Q: The target is a DUF779 domain-containing protein from Actinomycetota.

Target sequence: MRLVISREALDFVRERGGSLYVSPRSRRCCHGALTWLEASTEPDERVDFRRADADELELYLPATLGRFPDELHLELRGRRRKRVEAYWNGCAFVA

Starting minibinder sequence: SKEEVIKKAKEIIEIIKEVIKSGNDPEIKKKASNKLFRILNAVEDGDEDLSPEAAKIIIKYIMAGAIDILNNKYESAIKALKKIVN

Predicted starting complex, target first:
Amino acid sequence: MRLVISREALDFVRERGGSLYVSPRSRRCCHGALTWLEASTEPDERVDFRRADADELELYLPATLGRFPDELHLELRGRRRKRVEAYWNGCAFVA
Amino acid sequence: SKEEVIKKAKEIIEIIKEVIKSGNDPEIKKKASNKLFRILNAVEDGDEDLSPEAAKIIIKYIMAGAIDILNNKYESAIKALKKIVN
């Protein structure tokens, strides 16, 4: 897995302890389900995280994740509340 | 307001039309999905200045549109959104 991270996102994570927890989240509607990645500088205590191989920061993914993306893209976005957005192989939605 | 919902619905329709116009080009499809995701997050974070009820409606249609794009059901997505606009 290769990490592609913007300078802004990297600085954001480092200012907050240098650890990032990325996990899939799904929502269903009548047309089907969407899965996307959520990233947080705080761990979700309900999730068993494992350390991923990344040089730029301490990156954690769920131990139950059956596969990793080839590339994980991280960007900083938001106006009122800044958040790290994670993209699976450059895609917002995980197939 | 109703006008805010219509404006966002038109924006979403144009995003979907770009994929159709491209002949379902994989890169255009990826960019369209990423645009919908960014709109979804902005609405959920309150960055779009929408009422809570308007935000709920828009989120529903963004999700339906994104799923339809992933399943190549573009006409269905546009038809649903046009009902809001009209």
């Amino acid at each position: 897995m290769r990490l592609v991270i913007s300078r802004e996102a990297l600085d954001f994570v480092r200012e907050r302890g240098g650890s990032l927890y990325v996990s899939p989240r799904s929502r269903r509607c009548c047309h089907g389900a969407l899965t996307w990645l959520e990233a947080s500088t705080e761990p979700d205590e309900r999730v068993d995280f494992r350390r991923a191989d990344a040089d730029e920061l301490e990156l954690y993914l769920p131990a139950t994740l059956g596969r990793f993306p080839d590339e994980l893209h991280l960007e900083l976005r938001g106006r009122r509340r800044k958040r790290v957005e994670a993209y699976w192989n450059g895609c917002a939605f995980v197939a | 307001s109703k006008e805010e919902v219509i404006k966002k619905a038109k924006e979403i329709i144009e995003i979907i039309k770009e994929v159709i116009k491209s002949g379902n080009d994989p890169e255009i499809k990826k960019k369209a999905s990423n645009k919908l995701f960014r709109i979804l997050n902005a609405v959920e974070d309150g960055d779009e200045d929408l009422s809570p009820e308007a935000a709920k409606i828009i989120i529903k249609y963004i999700m339906a549109g994104a799923i339809d794009i992933l399943n190549n059901k573009y006409e269905s997505a546009i038809k649903a959104l046009k009902k809001i606009v009209n």

A: All structures and binding outcomes here are computed predictions, with no affinity measurements behind them.

Q: What does Arg38Phe + Glu44Asp + Asp47Glu do to the starting binder?

A: Predicted binding is about the same, so the start remains the best design so far. On binder helix 2, Phe38 removes a positive charge beside target Arg77 and lies against both Arg77 and Tyr87, while Asp44 keeps the salt bridge to target Arg27. In the binder's loop, Glu47 gives up the hydrogen bonds Asp47 makes with target Arg79 and Arg80. These effects may cancel.

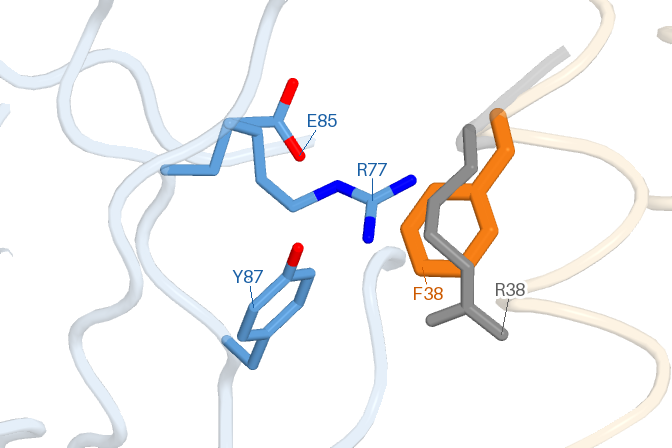
Binder mutation Arg38Phe, with the old side chain gray, the new one orange, and target Arg77, Glu85 and Tyr87 blue. Only one of the repeated predictions is pictured each time, with dashes for its possible hydrogen bonds; only those that persist from model to model count as bonds in the text.

Q: How about Asp47Glu + Ala66Arg + Ile67Tyr?

A: This variant is predicted to bind far more weakly. In the start, Ala66 on helix 3 rests against target Leu34 and Phe93, and binder Ile67 covers the target from His31 to Leu34. The variant cannot be placed reliably, so its contacts are unknown. Since Asp47Glu is tolerated in the previous combination, crowding by the larger helix 3 side chains is a plausible cause.

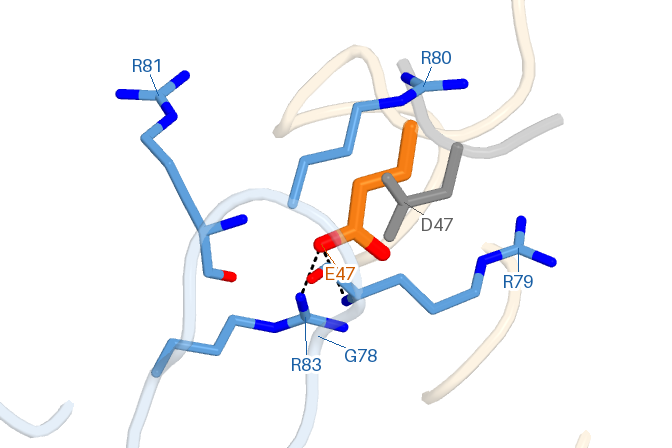
Binder mutation Asp47Glu beside target Gly78, Arg79, Arg80, Arg81 and Arg83.

Q: And Lys30Gly + Asn34Glu + Met63His?

A: That is a predicted loss. On helix 2, Gly30 lacks the lysine's contact with target Cys91, and Glu34 trades hydrogen bonds to the backbone of target Gly90 and Ala92 for a salt bridge with Arg77. His63 on helix 3 still meets target Arg27 and Leu34. Glutamate cannot donate hydrogen bonds as asparagine does, and glycine tends to loosen helices, but neither effect is isolated here.

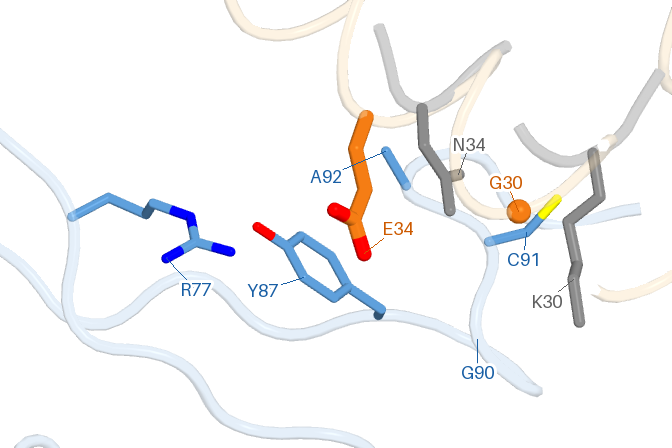
Binder mutations Asn34Glu + Lys30Gly near target Arg77, Tyr87, Gly90, Cys91 and Ala92.

Q: What happens with Ile39Leu alone?

A: It is predicted to improve binding, and this variant becomes the best design so far. Neither side chain at this helix 2 position touches the target consistently. Elsewhere, binder Leu70 gains a contact with target Phe93. Leucine may subtly change how the binder's helices settle together, though the contacts offer no direct explanation.

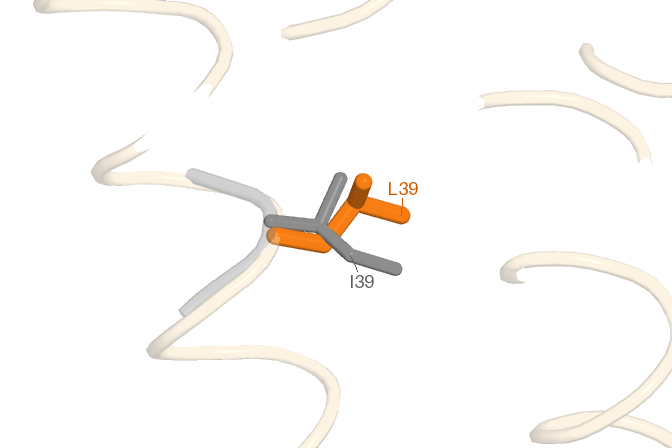
Binder mutation Ile39Leu, with no target residue near enough to draw.

Q: What does Leu70Ile do on top of that?

A: It leaves predicted binding essentially unchanged, so Leu70 stays. Both side chains reach target Phe93 from helix 3. They have the same size and similar hydrophobicity, and this contact seems indifferent to where the side chain branches.

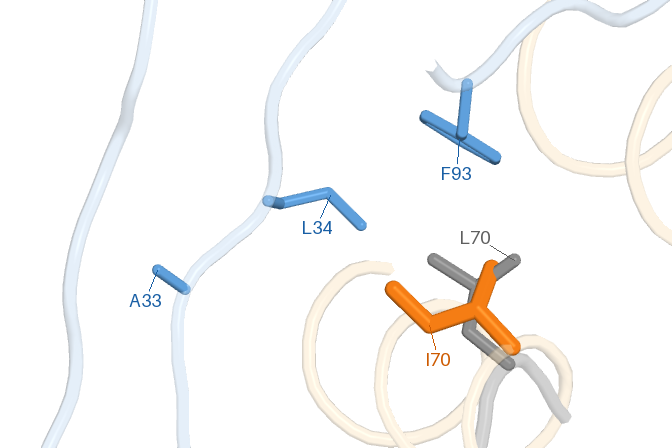
Binder mutation Leu70Ile with target Ala33, Leu34 and Phe93.

Q: How does Asp45Tyr fare?

A: The variant is predicted to bind more tightly, and Tyr45 joins Leu39 in the best design so far. At the end of helix 2, Asp45 forms salt bridges with target Arg81 and Arg83, whereas tyrosine lies against Arg83. Binder Asp47 now pairs with that arginine, and binder Asn41 packs against target Glu85. An aromatic ring suits arginine's flat charged group, so the design may gain packing while its loop takes over the charge pairing.

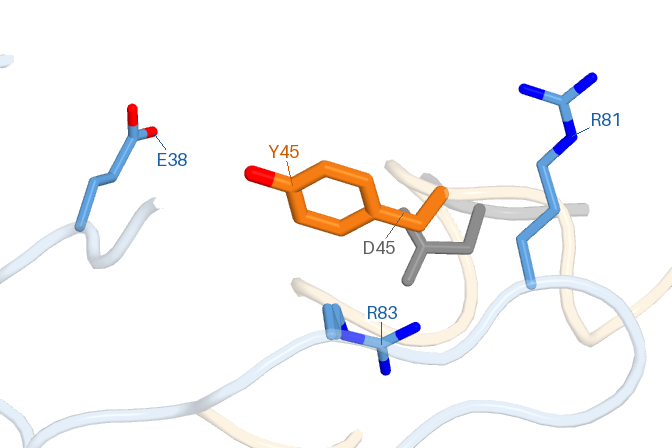
Binder mutation Asp45Tyr among target Glu38, Arg81 and Arg83.

Q: What about Gly65Ala?

A: No real change in binding is predicted, and the mutation is not kept. Neither residue at this helix 3 position makes lasting contact with the target. Alanine generally favors a helix more than glycine does, but that brings no evident benefit here.

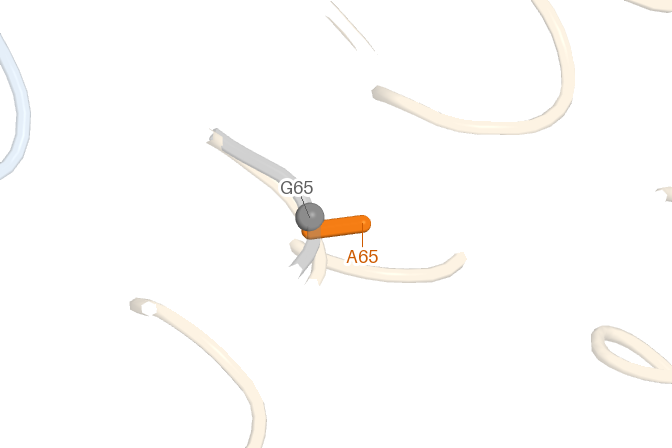
Binder mutation Gly65Ala, too far from the target for any of its residues to appear.

Q: And Asn34Trp?

A: It is expected to be a much weaker binder. Tryptophan keeps the contact with target Tyr87 and the hydrogen bond to the Gly90 backbone, but loses the bond to Ala92. Binder Phe37 also parts from target Glu85, although binder Tyr45 gains a hydrogen bond to target Glu38. Asparagine's compact amide can bridge neighboring backbone groups, which probably fits this target loop better than a bulky ring does.

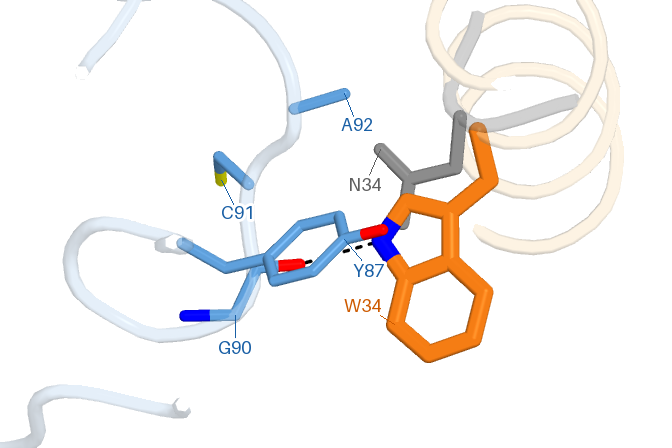
Binder mutation Asn34Trp beside target Tyr87, Gly90, Cys91 and Ala92.

Q: What comes of Phe37Met + Glu48Asp + Leu70Lys?

A: Together they are predicted to impair binding. Phe37 on helix 2 sits among target Trp36, Glu85, Tyr87, Ala92 and Phe93, and methionine misses Glu85 and Tyr87. Binder Lys70 exchanges packing against target Phe93 for a hydrogen bond to the target's Ala33 backbone, while loop residue 48 loses only a faint contact with target Arg79. Reduced packing may be responsible, but the mutations cannot be separated.

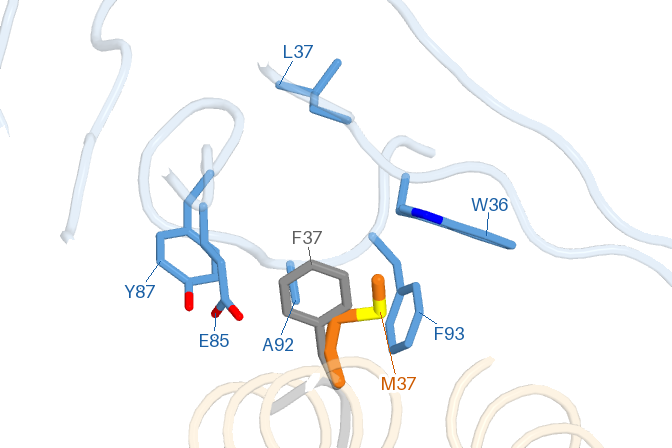
Binder mutation Phe37Met with target Trp36, Glu85, Tyr87, Ala92 and Phe93.

Q: What does Phe37Ile do by itself?

A: It gives a large predicted loss. Isoleucine still touches target Trp36, Ala92 and Phe93, but falls short of Glu85 and Tyr87. New contacts elsewhere, including binder Leu40 against target Trp36 and a salt bridge from binder Glu44 to target Arg25, do not compensate. With these neighbors, the smaller side chain may leave the aromatic patch underfilled.

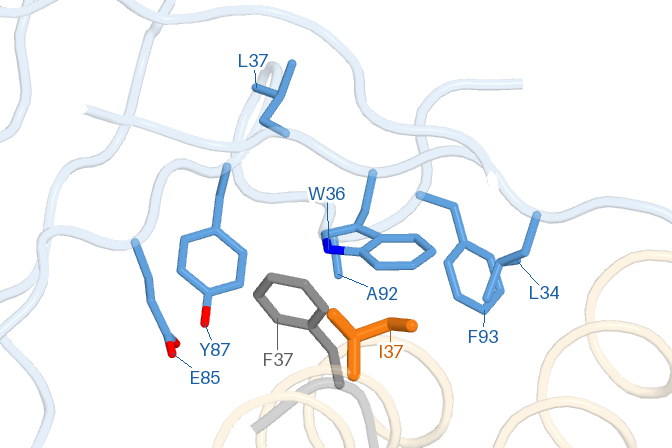
Binder mutation Phe37Ile among target Leu34, Trp36, Glu85, Tyr87, Ala92 and Phe93.

Q: How does Ala64Tyr compare?

A: This variant is predicted to bind more weakly. Ala64 on helix 3 touches target His31, and tyrosine extends that contact to Cys29 and Cys30. However, binder Asp68 loses its hydrogen bond to target His31, and binder Ile67 comes away from target Ala33. The ring seems to make its contacts at its neighbors' expense.

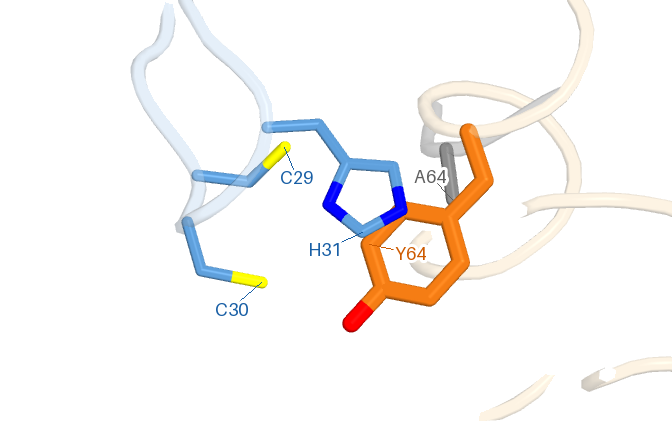
Binder mutation Ala64Tyr next to target Cys29, Cys30 and His31.

Q: What about Phe37Asn + Asp47Asn + Met63Lys?

A: Much weaker binding is predicted. Binder Asn37 retains only target Ala92 and Phe93 from the aromatic patch. Binder Asn47 loses the aspartate's hydrogen bond to the target's Arg79 backbone and its salt bridge with Arg83. Lys63 puts a positive charge beside target Arg27, where methionine offers neutral packing, and binder Glu44 loses its bridge to that arginine. Each could contribute.

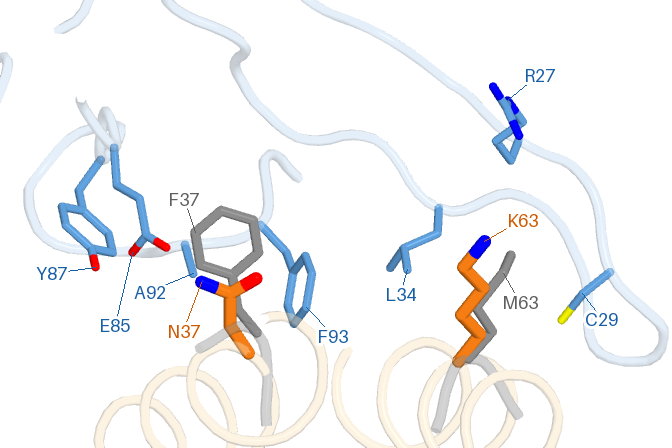
Binder mutations Phe37Asn + Met63Lys with target Arg27, Cys29, Leu34, Glu85, Tyr87, Ala92 and Phe93.

Q: And Phe37Val + Glu48Asp + Ala66Arg?

A: The combination is predicted to impair binding severely. No trustworthy arrangement of the complex emerges, so new contacts cannot be read. Valine shrinks the side chain facing the target's aromatic patch, and arginine brings bulk and charge to where alanine meets target Leu34 and Phe93. Both variants containing Ala66Arg behave this way, which casts suspicion on it without isolating it.

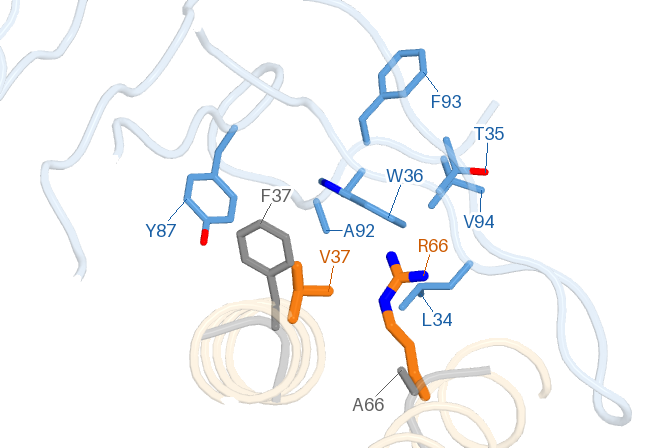
Binder mutations Phe37Val + Ala66Arg near target Leu34, Trp36, Tyr87, Ala92 and Phe93.

Q: What is the effect of Asp49Gln?

A: Binding is expected to stay about level, and Asp49 remains. This binder loop residue forms a salt bridge with target Arg80, whereas glutamine finds no stable partner. The bridge apparently adds little, as is common for charge pairs exposed to water.

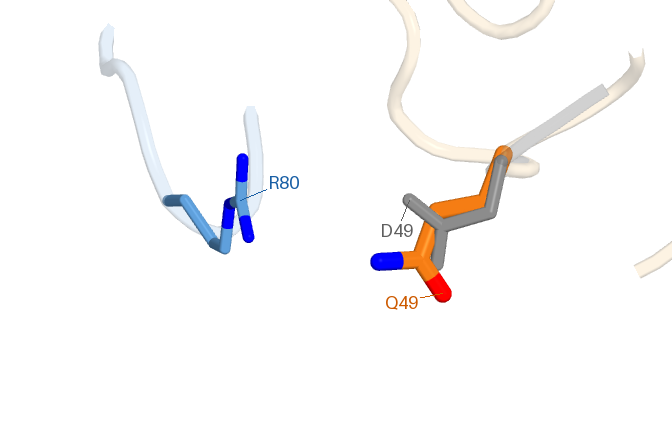
Binder mutation Asp49Gln beside target Arg80.

Q: How about Phe37His?

A: It is expected to be a weaker binder. Histidine keeps the contacts with target Trp36, Ala92 and Phe93 but loses Glu85 and Tyr87, and the hydrogen bond from binder Asp68 to target His31 disappears. A smaller, more polar ring probably matches this largely hydrophobic surface less well.

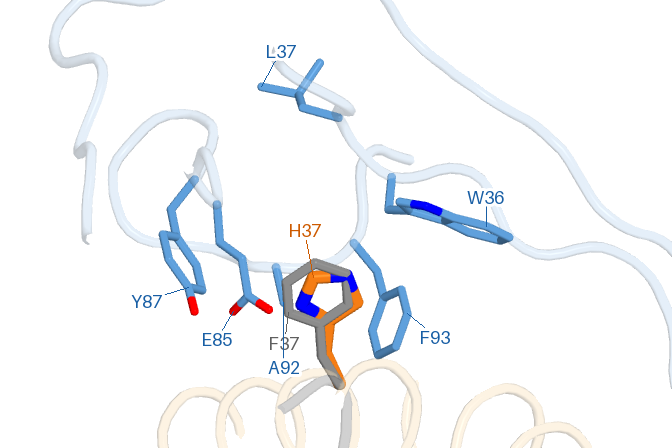
Binder mutation Phe37His with target Trp36, Glu85, Tyr87, Ala92 and Phe93.

Q: What does Asp47Ser + Met63Ser + Ala66Ile do?

A: The predicted loss is large. Binder Ser47 hydrogen-bonds to target Arg79 through its own backbone but cannot replace the salt bridge to Arg83. Binder Ser63 hydrogen-bonds to target Arg27, giving up methionine's packing against Arg27, Cys29 and Leu34. Ile66 touches the same target residues as alanine, while binder Phe37 and Asn41 separate from target Glu85. Lost charge pairing, lost packing and added bulk may all matter.

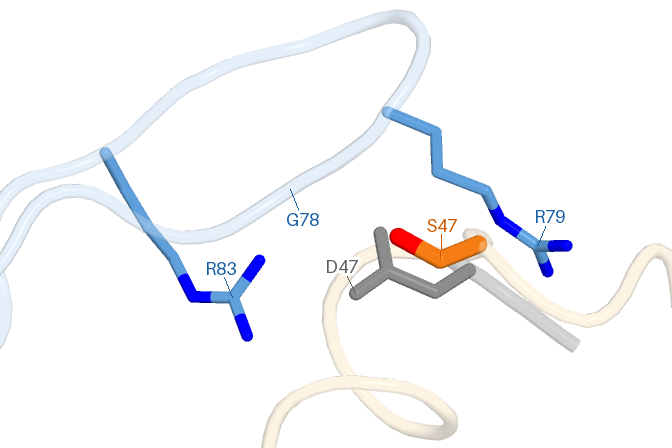
Binder mutation Asp47Ser near target Gly78, Arg79 and Arg83.

Q: And Ala42Trp?

A: Predicted binding hardly moves, so the mutation is not carried forward. Ala42 on helix 2 only grazes target Arg83. Tryptophan lies against target Arg79, and binder Asp47 gains hydrogen bonds to the backbone of target Arg80 and Arg81. The contacts do not explain why these additions bring no gain.

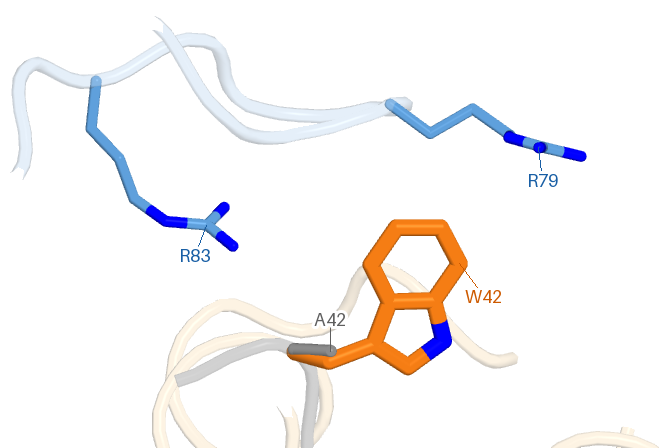
Binder mutation Ala42Trp with target Arg79 and Arg83.

Q: What happens with Glu48Leu + Ile59Arg + Leu70Glu?

A: This variant is predicted to bind about as tightly as the best design so far, which stays in place. Binder residue 48 still just brushes target Arg79, Arg59 on helix 3 brings a like charge near target Arg27, and Glu70 keeps the contact with target Phe93. Binder Glu4 gains a salt bridge to target Arg79, while binder Ala66 loses target Leu34. These positions may be tolerant, or their effects may offset one another.

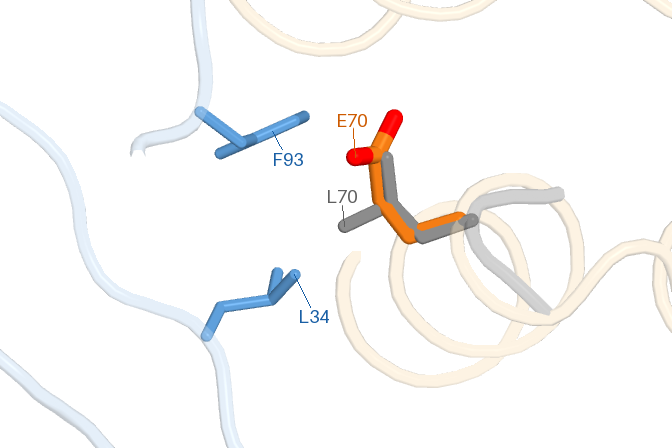
Binder mutation Leu70Glu beside target Leu34 and Phe93.

Q: How does Ser33Leu + Phe37Ile + Ile69Val fare?

A: It is a predicted gain, and all three mutations enter the best design so far. On helix 2, Leu33 offers target Phe93 a larger hydrophobic side chain than serine. Ile37 loses target Glu85 and Tyr87 but touches Leu34 along with Trp36, Ala92 and Phe93. Target Phe93 also gains binder Lys30 and loses binder Ala66. Residue 69 on helix 3 has no consistent target contact before or after.

Since Phe37Ile alone is a large predicted loss, its companions make the difference. Leu33 plausibly restores packing around the smaller Ile37, though a contribution from Val69 cannot be excluded.

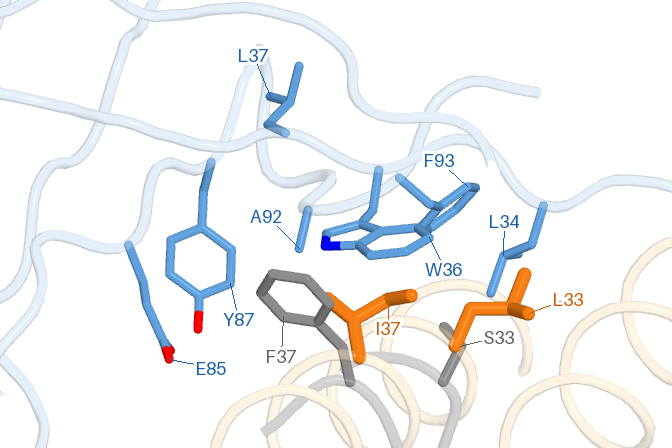
Binder mutations Phe37Ile + Ser33Leu among target Leu34, Trp36, Glu85, Tyr87, Ala92 and Phe93.

Q: Which design is best overall?

A: The one carrying Ser33Leu + Phe37Ile + Ile39Leu + Asp45Tyr + Ile69Val. It is predicted to bind far more tightly than the start, and its interface is modelled with confidence.

Its sequence: SKEEVIKKAKEIIEIIKEVIKSGNDPEIKKKALNKLIRLLNAVEYGDEDLSPEAAKIIIKYIMAGAIDVLNNKYESAIKALKKIVN

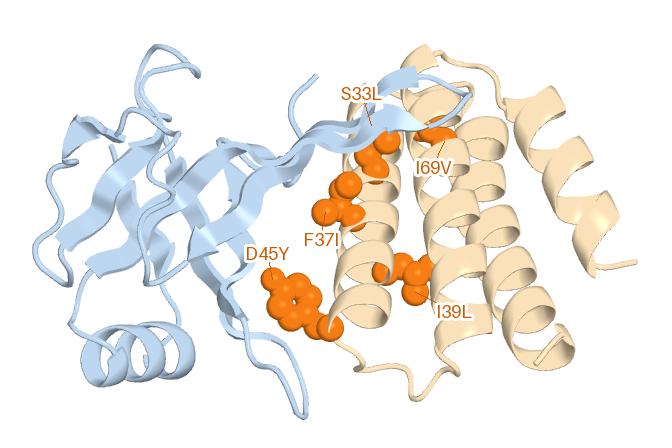
The whole final complex, with the target pale blue, the binder pale orange, and side chains that differ from the start as orange spheres.

Q: What does this target want from a binder?

A: The predictions favor hydrophobic cover over target Leu34, Trp36, Ala92 and Phe93, centered on binder position 37. With Ser33, phenylalanine does best among the residues tried there, while isoleucine succeeds in the company of Leu33 and Val69. Next door, they favor binder Asn34, whose amide bonds to the target backbone, and away from the interface they prefer Leu39.

Toward the target's arginine-rich stretch from Arg79 to Arg83, the favored binder pairing is an aromatic Tyr45 with an acidic Asp47, while the charge at 49 appears dispensable. On helix 3, the best design keeps nonpolar Met63 and Ile67, small alanines at 64 and 66, and Asp68 bonded to target His31. Binder position 70 seems more forgiving.

The predictions argue against large rings at binder positions 34 and 64 and polar residues at 37. Less certainly, because the evidence comes from combined mutations, they also disfavor arginine at 66 and polar or positive replacements for Met63.